# Side-chain replacements in a nanobody against a Bacteroidota lipopolysaccharide-assembly protein

The starting design was a 114-residue nanobody (VHH) that met its target, a lipopolysaccharide-assembly protein from Bacteroidota, mainly through CDR2 and the adjoining framework. All structures and outcomes below were computed, and none has been tested experimentally. Residues are numbered sequentially along each chain, without an antibody numbering scheme.

Target sequence: MRVLSIIVLLLTTGLTSCWPTSVSFNDTGSLHACLKHFQMDPLENSAPNAPINYPIELTEAIKSGIQNNTRLLLSGENTKPQVTITGKITNYVVSPIALQEGDNAAQNRLTVSATMDIYFDCPNDNYTHEMKVVSTRFADYNSSQDISSIESQLLSEINTQIVQDVINQILSNW

Starting nanobody: QVQLQESGGGLVQAGGSLRLSCAASGSISDDDVVGWYRQAPGKQREFVAISFDGFTNYAGSVKGRFTISRDNAKNTVYLQMNSLEPEDTAVYYCNVVKGNNEYWGQGTQVTVSA

A model of the two together, with the target as the first chain:
Amino acid sequence: MRVLSIIVLLLTTGLTSCWPTSVSFNDTGSLHACLKHFQMDPLENSAPNAPINYPIELTEAIKSGIQNNTRLLLSGENTKPQVTITGKITNYVVSPIALQEGDNAAQNRLTVSATMDIYFDCPNDNYTHEMKVVSTRFADYNSSQDISSIESQLLSEINTQIVQDVINQILSNW
Amino acid sequence: QVQLQESGGGLVQAGGSLRLSCAASGSISDDDVVGWYRQAPGKQREFVAISFDGFTNYAGSVKGRFTISRDNAKNTVYLQMNSLEPEDTAVYYCNVVKGNNEYWGQGTQVTVSA
């Protein structure tokens, strides 16, 4: 009974917590018609342990995710964006995860948090909104692995999840 | 009021090409947003291509294979689909946004056989 309950809990936790590593992006045409261009400022870094290049990598992943999965086009030098994204990385932490006693190997969790503000501004259409995305996502790894050797893979998994959170917020029904 | 009618769908073998057309009953100007969306059975409608103000954008899955174009003098929007894959099988919808008004066509079936 306890082993079955642990297995069920791990499966449900894995399904709910880790499942979105393979995310689906859909623009169903629900965006307000005035929304054509977007711009995103480089993310600020407020997480002392994040790799020095990570804010740029996440910024570019978000830009690419929006452009590939929505109708929004990145704003050029002579275009005024109707969607503007700013934000910062607020947490980058590795923590141990409790495991079953019979398993001597422990797992670690890399957790990344980012806070983003999304501004929608079409004043001629009376469409002006602000929303906040608070995204906390993680990837788990075996504690016997050196994080420096797998960090790029872990961050790729985490970035996909954060990008999905941003796109979902942009496409949320209003 | 604008009415949209898609045509050019059909059955094609993988690797083939199709050109979809969308005839509009009203004028289309460069600042109008024109686009193509598709819906496969059992899936949500998804973005394919868009054009406005001289810009174009494509879904990542079709970039390099599909080309949206328009002929404003003929009030017609096109989607050139090359290198078709079975995963492109869907009903394709034309979309036009003029100001705050959004218009959709009835859709045209595209089926890509292996």
């Amino acid at each position: 009974m306890r082993v079955l309950s642990i297995i069920v809990l791990l499966l449900t936790t894995g399904l709910t917590s880790c499942w979105p590593t393979s995310v689906s992006f859909n623009d169903t045409g629900s965006l307000h018609a005035c929304l054509k261009h977007f711009q995103m400022d480089p993310l600020e870094n407020s997480a002392p342990n994040a790799p020095i290049n990570y804010p740029i990598e996440l910024t570019e992943a978000i830009k690419s995710g929006i452009q590939n999965n929505t109708r929004l086009l990145l704003s050029g030098e002579n275009t005024k964006p109707q969607v503007t994204i700013t934000g910062k990385i607020t947490n980058y932490v590795v923590s141990p995860i409790a495991l079953q006693e019979g398993d001597n190997a422990a797992q670690n969790r890399l957790t990344v948090s980012a806070t983003m503000d999304i501004y929608f501004d079409c004043p001629n259409d009376n469409y002006t909104h602000e929303m906040k995305v608070v995204s906390t996502r993680f990837a788990d790894y075996n504690s016997s692995q050196d994080i420096s050797s797998i960090e790029s893979q872990l961050l790729s998994e985490i970035n996909t999840q954060i990008v999905q959170d941003v796109i979902n917020q942009i496409l949320s029904n209003w | 009021q604008v009415q949209l009618q898609e045509s050019g769908g059909g059955l094609v073998q993988a690797g083939g090409s199709l050109r979809l057309s969308c005839a509009a009953s009203g004028s289309i100007s460069d600042d109008d947003v024109v686009g193509w969306y598709r819906q496969a059975p059992g899936k949500q409608r998804e973005f394919v291509a868009i054009s406005f103000d001289g810009f174009t954008n494509y879904a990542g899955s079709v970039k390099g294979r599909f080309t949206i174009s328009r002929d404003n003098a003929k009030n017609t929007v096109y989607l050139q689909m090359n290198s078709l894959e079975p995963e492109d099988t869907a009903v394709y919808y034309c979309n036009v946004v003029k100001g705050n008004n959004e218009y959709w066509g009835q859709g045209t079936q595209v089926t890509v056989s292996a």

In CDR2, I50 lay against target R71, F52 against K36 and H37, and F55 against H37, L73 and T79. Binder D53 formed a salt bridge with target K36, while N57 hydrogen-bonded to the target backbone at Q67, T70 and L72 and touched L73. In the framework, Y37 rested on target G29, F47 covered T70 and R71, and G60 made a backbone hydrogen bond with N68. CDR3 contributed V97, against target A33.

Each round was compared with the baseline, meaning the best design up to that point. Replacements always refer to binder residues.

## Round 1: F52Y + D53T

Judged against the baseline, F52Y + D53T conferred diminished predicted binding. The variant could not be placed on the target with confidence. Tyrosine added a hydroxyl to the CDR2 ring beside target K36 and H37, and threonine removed the charge that had paired with K36. Either could have been responsible, and neither was kept.

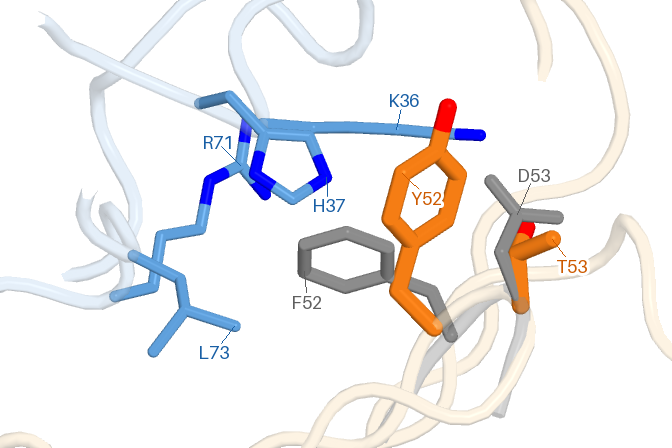
F52Y + D53T laid onto the baseline pose near target K36, H37, R71 and L73, with old side chains in gray, new ones in orange and target residues in blue. The close-ups each come from a single predicted structure, whose polar contacts are dashed; the text counts only contacts that most of the models share.

## Round 2: E102Y

E102Y was predicted to make the nanobody a far better binder. The glutamate in CDR3 had only grazed target G29. Tyrosine lay against A33 and hydrogen-bonded to both the L31 backbone and R71. Its ring probably supplied a surface for the target loop to rest on while holding a hydroxyl within reach of polar partners. This variant became the baseline.

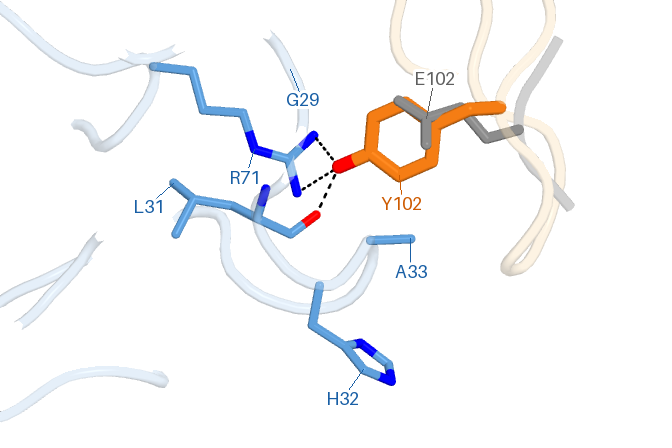
E102Y beside target G29, L31, H32, A33 and R71.

## Round 3: Y102W

With Y102W, predicted affinity fell sharply. No reliable binding geometry emerged to compare with tyrosine's contacts at target L31, A33 and R71. Tryptophan is bulkier and lacks the hydroxyl, so it may have been unable to fit the site or reach the same partners. Y102 stayed.

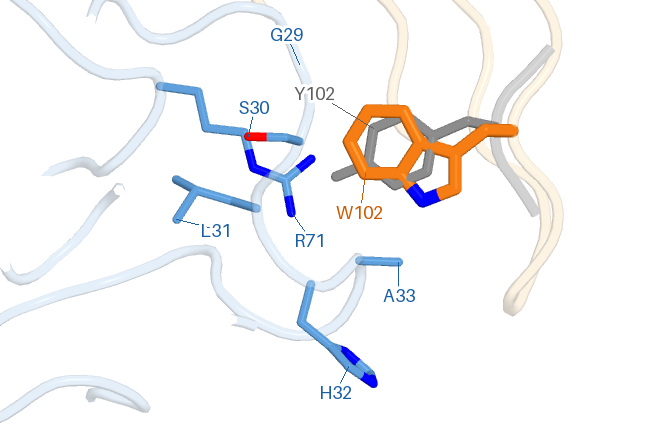
Y102W laid onto the baseline pose, with the target's G29–A33 loop and R71.

## Round 4: N57S + N100D

N57S + N100D greatly weakened the computed affinity. The variant's position on the target was uncertain. Serine shortened the CDR2 side chain that had bonded to the target backbone at Q67, T70 and L72. In CDR3, N100 had hydrogen-bonded to target D125, and aspartate would set one negative charge against another. Both changes were plausible liabilities, and the pair was dropped.

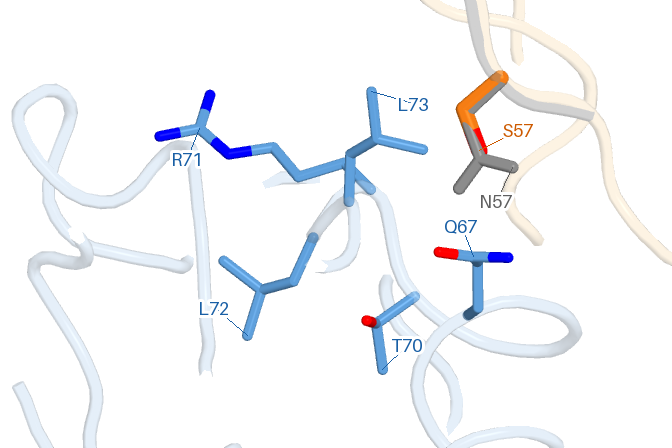
N57S laid onto the baseline pose near target Q67, T70, R71, L72 and L73.

## Round 5: I50V + F55V

Predicted binding under I50V + F55V was improved. Both CDR2 side chains became smaller: V50 still met target R71, and V55 kept L73 but gave up H37 and T79. Elsewhere, binder V33 reached target K36, Y37 hydrogen-bonded to D27, and Q44 met T28. The salt bridge from binder D53 disappeared, as did the bonds from N57 to target T70 and L72.

The reduced bulk may have let the nanobody settle with its framework closer to the target's D27–G29 loop, although neither replacement could be credited alone. Both entered the baseline.

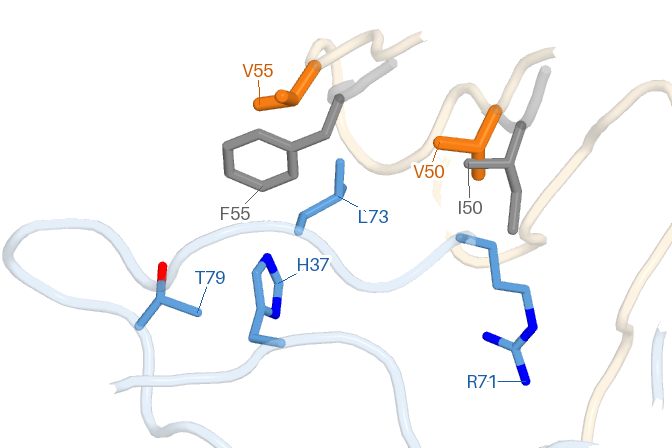
I50V + F55V with target H37, R71, L73 and T79.

## Round 6: Y102F

Y102F was strongly affinity-reducing in the prediction. Phenylalanine touched target H32 and A33, but lost tyrosine's contact with G29 and its hydrogen bonds to L31 and R71. Binder Q44 also left target T28. Since the two side chains differ only by a hydroxyl, that group appeared central to anchoring the ring. The baseline kept tyrosine.

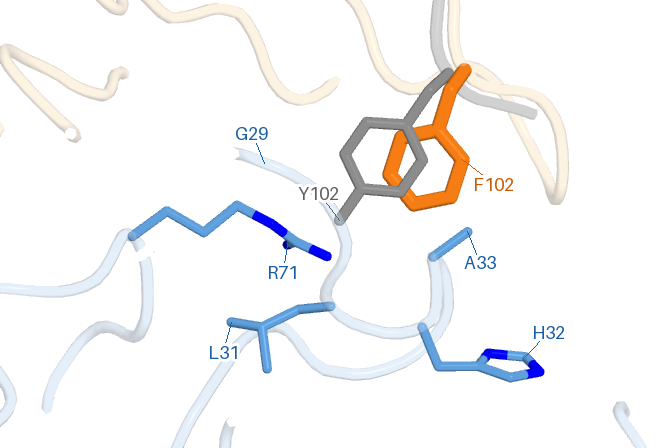
Y102F with target G29, L31, H32, A33 and R71.

## Round 7: N57A

Relative to the baseline, N57A conferred diminished modelled binding. Alanine touched target L73 but could not reproduce the hydrogen bond to the Q67 backbone. Binder D31 and V33 gained contacts around target K36, A33 and R71, while Y37 lost contact with T28 and G29, and Q44 with T28. The asparagine therefore seemed to help hold the nanobody's orientation, and it was retained.

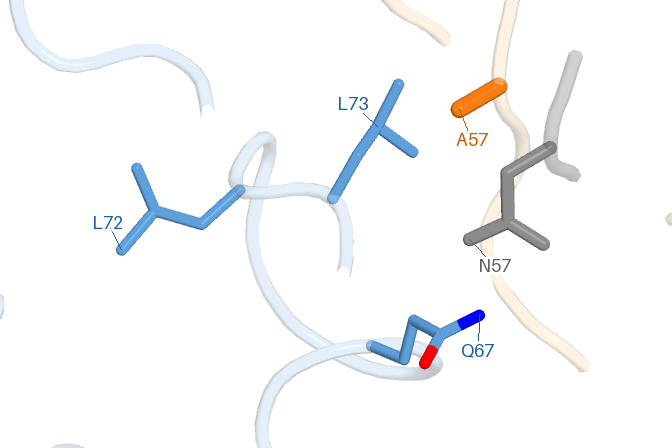
N57A near target Q67, L72 and L73.

## Round 8: Y102L

Y102L was predicted to leave the nanobody a poorer binder. Leucine only brushed target G29, L31 and A33 and formed none of tyrosine's hydrogen bonds, and binder Q44 again lost target T28. Hydrophobic character alone appeared insufficient here, and leucine was not adopted.

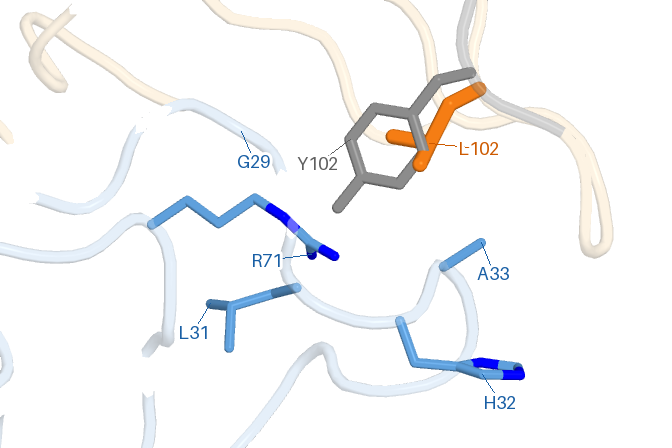
Y102L alongside target G29, L31, H32, A33 and R71.

## Round 9: N57F + N100K

With N57F + N100K, the expected affinity dropped steeply. The prediction did not settle on a dependable arrangement of the complex. Phenylalanine put a large nonpolar ring where an amide had bonded to the target Q67 backbone. Lysine could in principle have paired with target D125, but its own effect could not be separated. Both asparagines stayed.

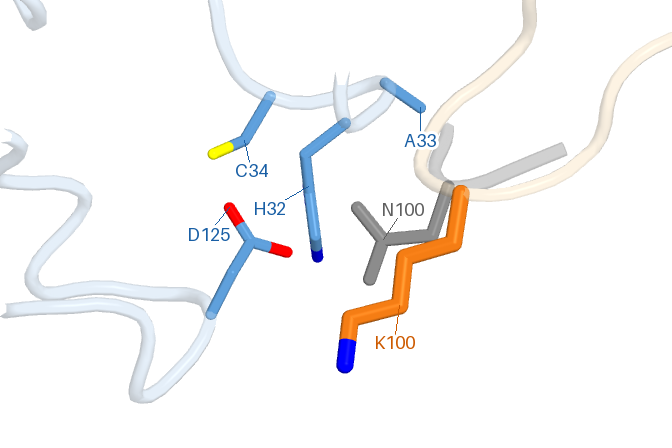
N100K laid onto the baseline pose near target H32, A33, C34 and D125.

## Round 10: N100V + Y102Q

N100V + Y102Q weakened predicted affinity. Valine lost the hydrogen bond to target D125 and made only glancing contact with it and A33. Glutamine preserved a bond to the L31 backbone, but not the bond to R71 or the ring's close fit along the loop. Binder Y37 and Q44 lost target D27 and T28, respectively, while D31 gained a bond to K36 and N57 touched L73. Keeping the L31 bond was evidently not enough in this pair, which was discarded.

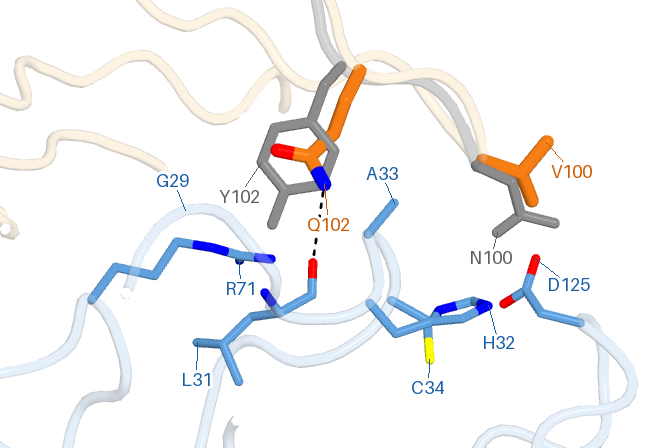
N100V + Y102Q with target G29, L31–C34, R71 and D125.

## Round 11: V50I + Y102E

Modelled binding under V50I + Y102E was severely impaired. Both positions returned to their starting residues, and no trustworthy placement was obtained. Isoleucine added bulk beside target R71, while glutamate removed the ring that had lain along G29, L31 and A33. Round 2 suggested that losing tyrosine explained at least part of the decline. The baseline was unchanged.

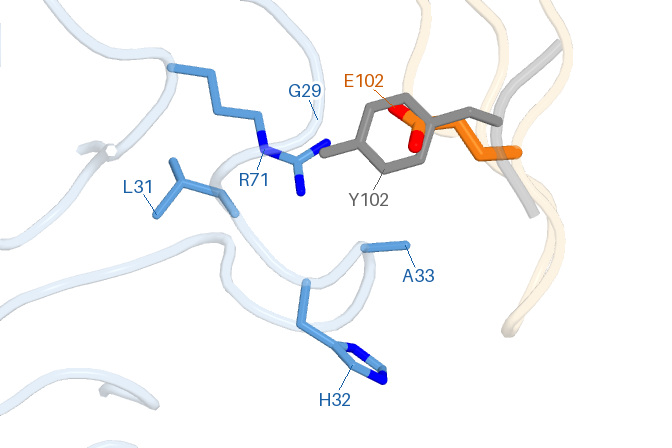
Y102E with target G29, L31, H32, A33 and R71.

## Round 12: G99V

G99V was computed to be markedly affinity-reducing. Like glycine, valine at this CDR3 position scarcely reached target A33, so the local contact did not explain the result. Contacts shifted elsewhere: binder D31 and D53 gained target K36, V33 moved from K36 to R71, Q44 lost T28, and K63 lost a hydrogen bond to N68. Glycine may permit a loop conformation that a branched residue resists, and it was kept.

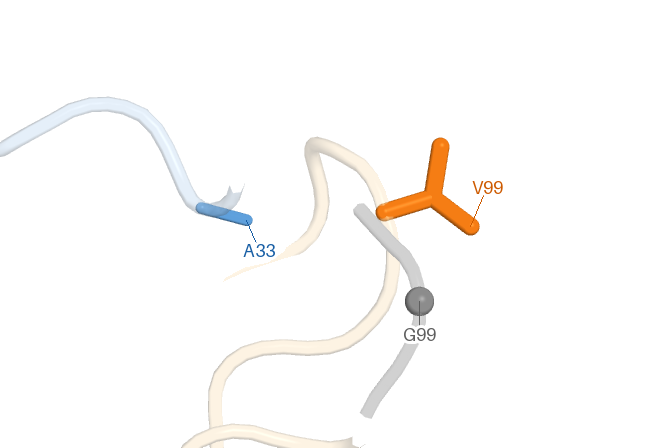
G99V beside target A33.

## Round 13: Y102P

Compared with the baseline, Y102P conferred diminished predicted binding. Proline retained only the contact with target A33, and a new backbone hydrogen bond from binder G99 to target K36 apparently did not compensate. Tyrosine stayed. The contacts did not explain why proline and leucine cost less than phenylalanine.

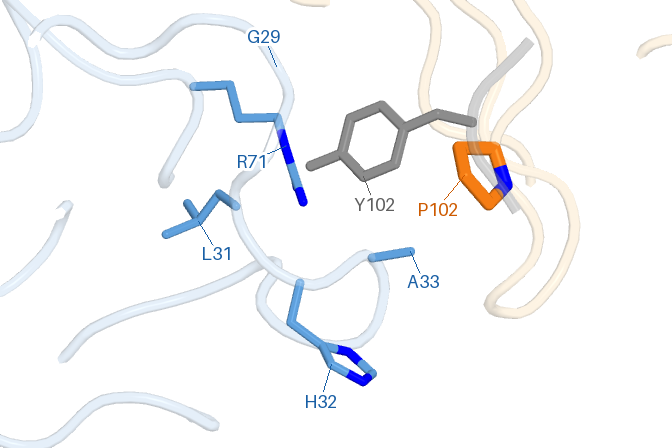
Y102P near target G29, L31, H32, A33 and R71.

## Round 14: V50L

V50L was predicted to make the nanobody a much poorer binder. Leucine kept valine's contact with target R71 and added L73, which binder N57 now also touched. These gains did not account for the decline. One possibility was that the longer side chain crowded a tight part of the interface, consistent with the preference for valine in the paired changes of rounds 5 and 11. V50 was retained.

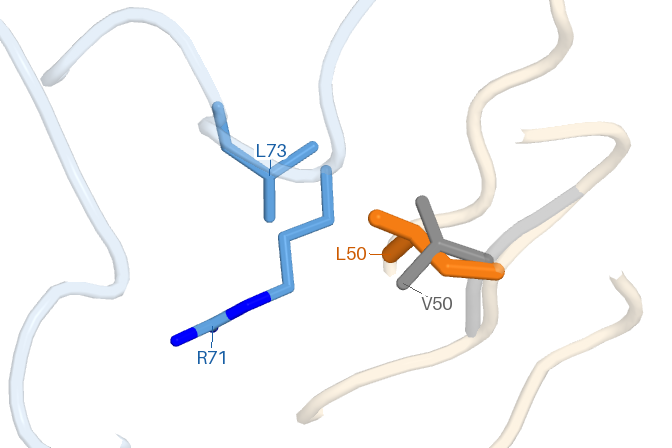
V50L with target R71 and L73, the baseline binder laid onto the variant's pose.

## Round 15: N100L

With N100L, predicted affinity stayed about where it was. Leucine exchanged the hydrogen bond to target D125 for close contact with C34 and D125. That bond therefore appeared replaceable, at least by a similarly sized side chain that fitted against the surface. With no clear gain, the baseline kept N100.

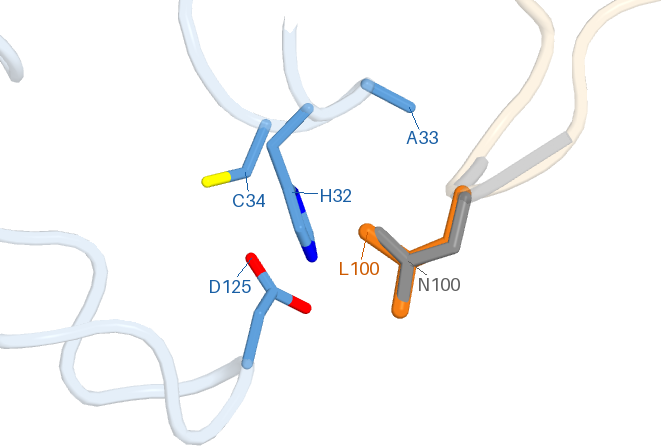
N100L with target H32, A33, C34 and D125.

## Round 16: V33L + Y58N

V33L + Y58N improved the computed affinity. In CDR1, leucine kept valine's contact with target K36 and extended to R71, plausibly resting on the nonpolar stems of both side chains. Position 58 in CDR2 remained at the fringe of target Q67 and N68, and binder K63 lost its hydrogen bond to N68. The contacts pointed toward L33, but neither replacement was tested alone. Both were carried forward.

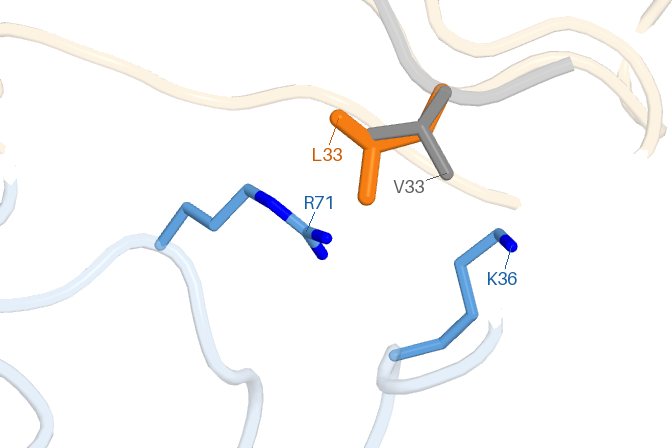
V33L with target K36 and R71.

## Round 17: F52Y

Predicted binding under F52Y was essentially preserved. Tyrosine lay against target K36, H37 and L73 just as phenylalanine had, and its hydroxyl found no target partner. This cast suspicion on D53T in round 1, although the baseline had since changed and the D53 salt bridge had gone. F52 was kept.

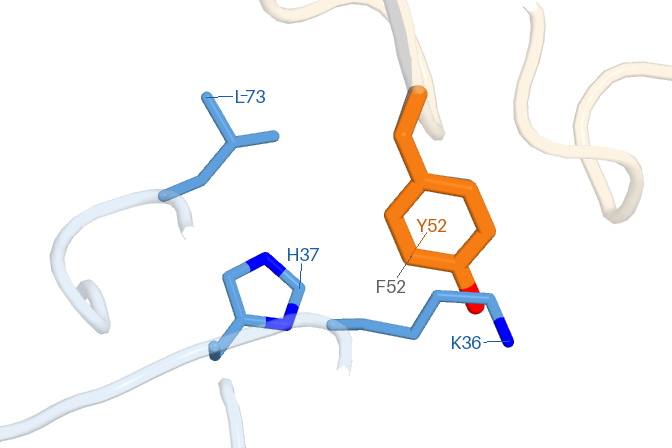
F52Y with target K36, H37 and L73.

## The final design

The best design overall came from round 16 and carried V33L + I50V + F55V + Y58N + E102Y. It was predicted to bind far better than the starting nanobody, and its interface was modelled with confidence.

Final nanobody: QVQLQESGGGLVQAGGSLRLSCAASGSISDDDLVGWYRQAPGKQREFVAVSFDGVTNNAGSVKGRFTISRDNAKNTVYLQMNSLEPEDTAVYYCNVVKGNNYYWGQGTQVTVSA

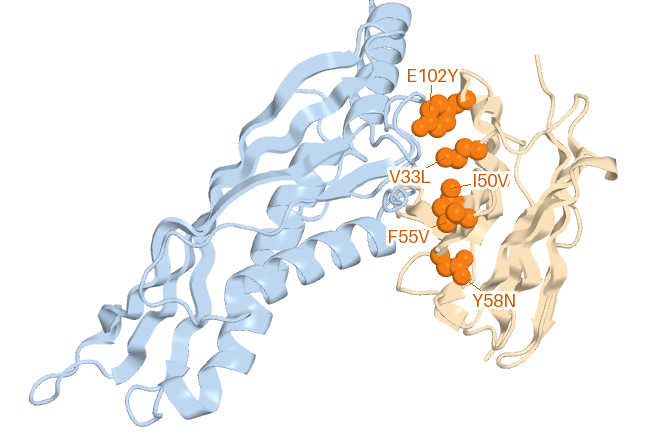
The final complex, with the target in pale blue, the binder in pale orange and side chains that differ from the start as orange spheres.

## What the predictions favor for this target

The clearest preference was for tyrosine at binder position 102, where its ring lay along target G29, L31 and A33 and it hydrogen-bonded to L31 and R71. Every alternative fared worse, including the other aromatics. Nearby, the predictions favored glycine over valine at 99, while position 100 accepted asparagine or leucine.

Around target K36, H37, R71 and L73, the predictions favored nonpolar side chains of the proper size: a compact valine at binder position 50, and phenylalanine or tyrosine at 52. V55 and L33 also suited this surface, though each was introduced as part of a pair. Asparagine was preferred at 57, where it bonded to the backbone of the target helix at Q67.

The framework carried much of the remaining interface. Binder Y37, Q44, R45, F47 and W104 lined the target's D27–G29 loop, F47 also covered T70 and R71, and G60 bonded to N68. These positions were never varied, but loss of the contact between binder Q44 and target T28 accompanied several predicted declines.

The predictions argued chiefly against replacing Y102, enlarging V50, branching position 99 or removing the amide at 57. Extra contacts were not a reliable guide on their own: V50L added some and fared far worse, whereas I50V + F55V gave up a salt bridge and still improved predicted binding.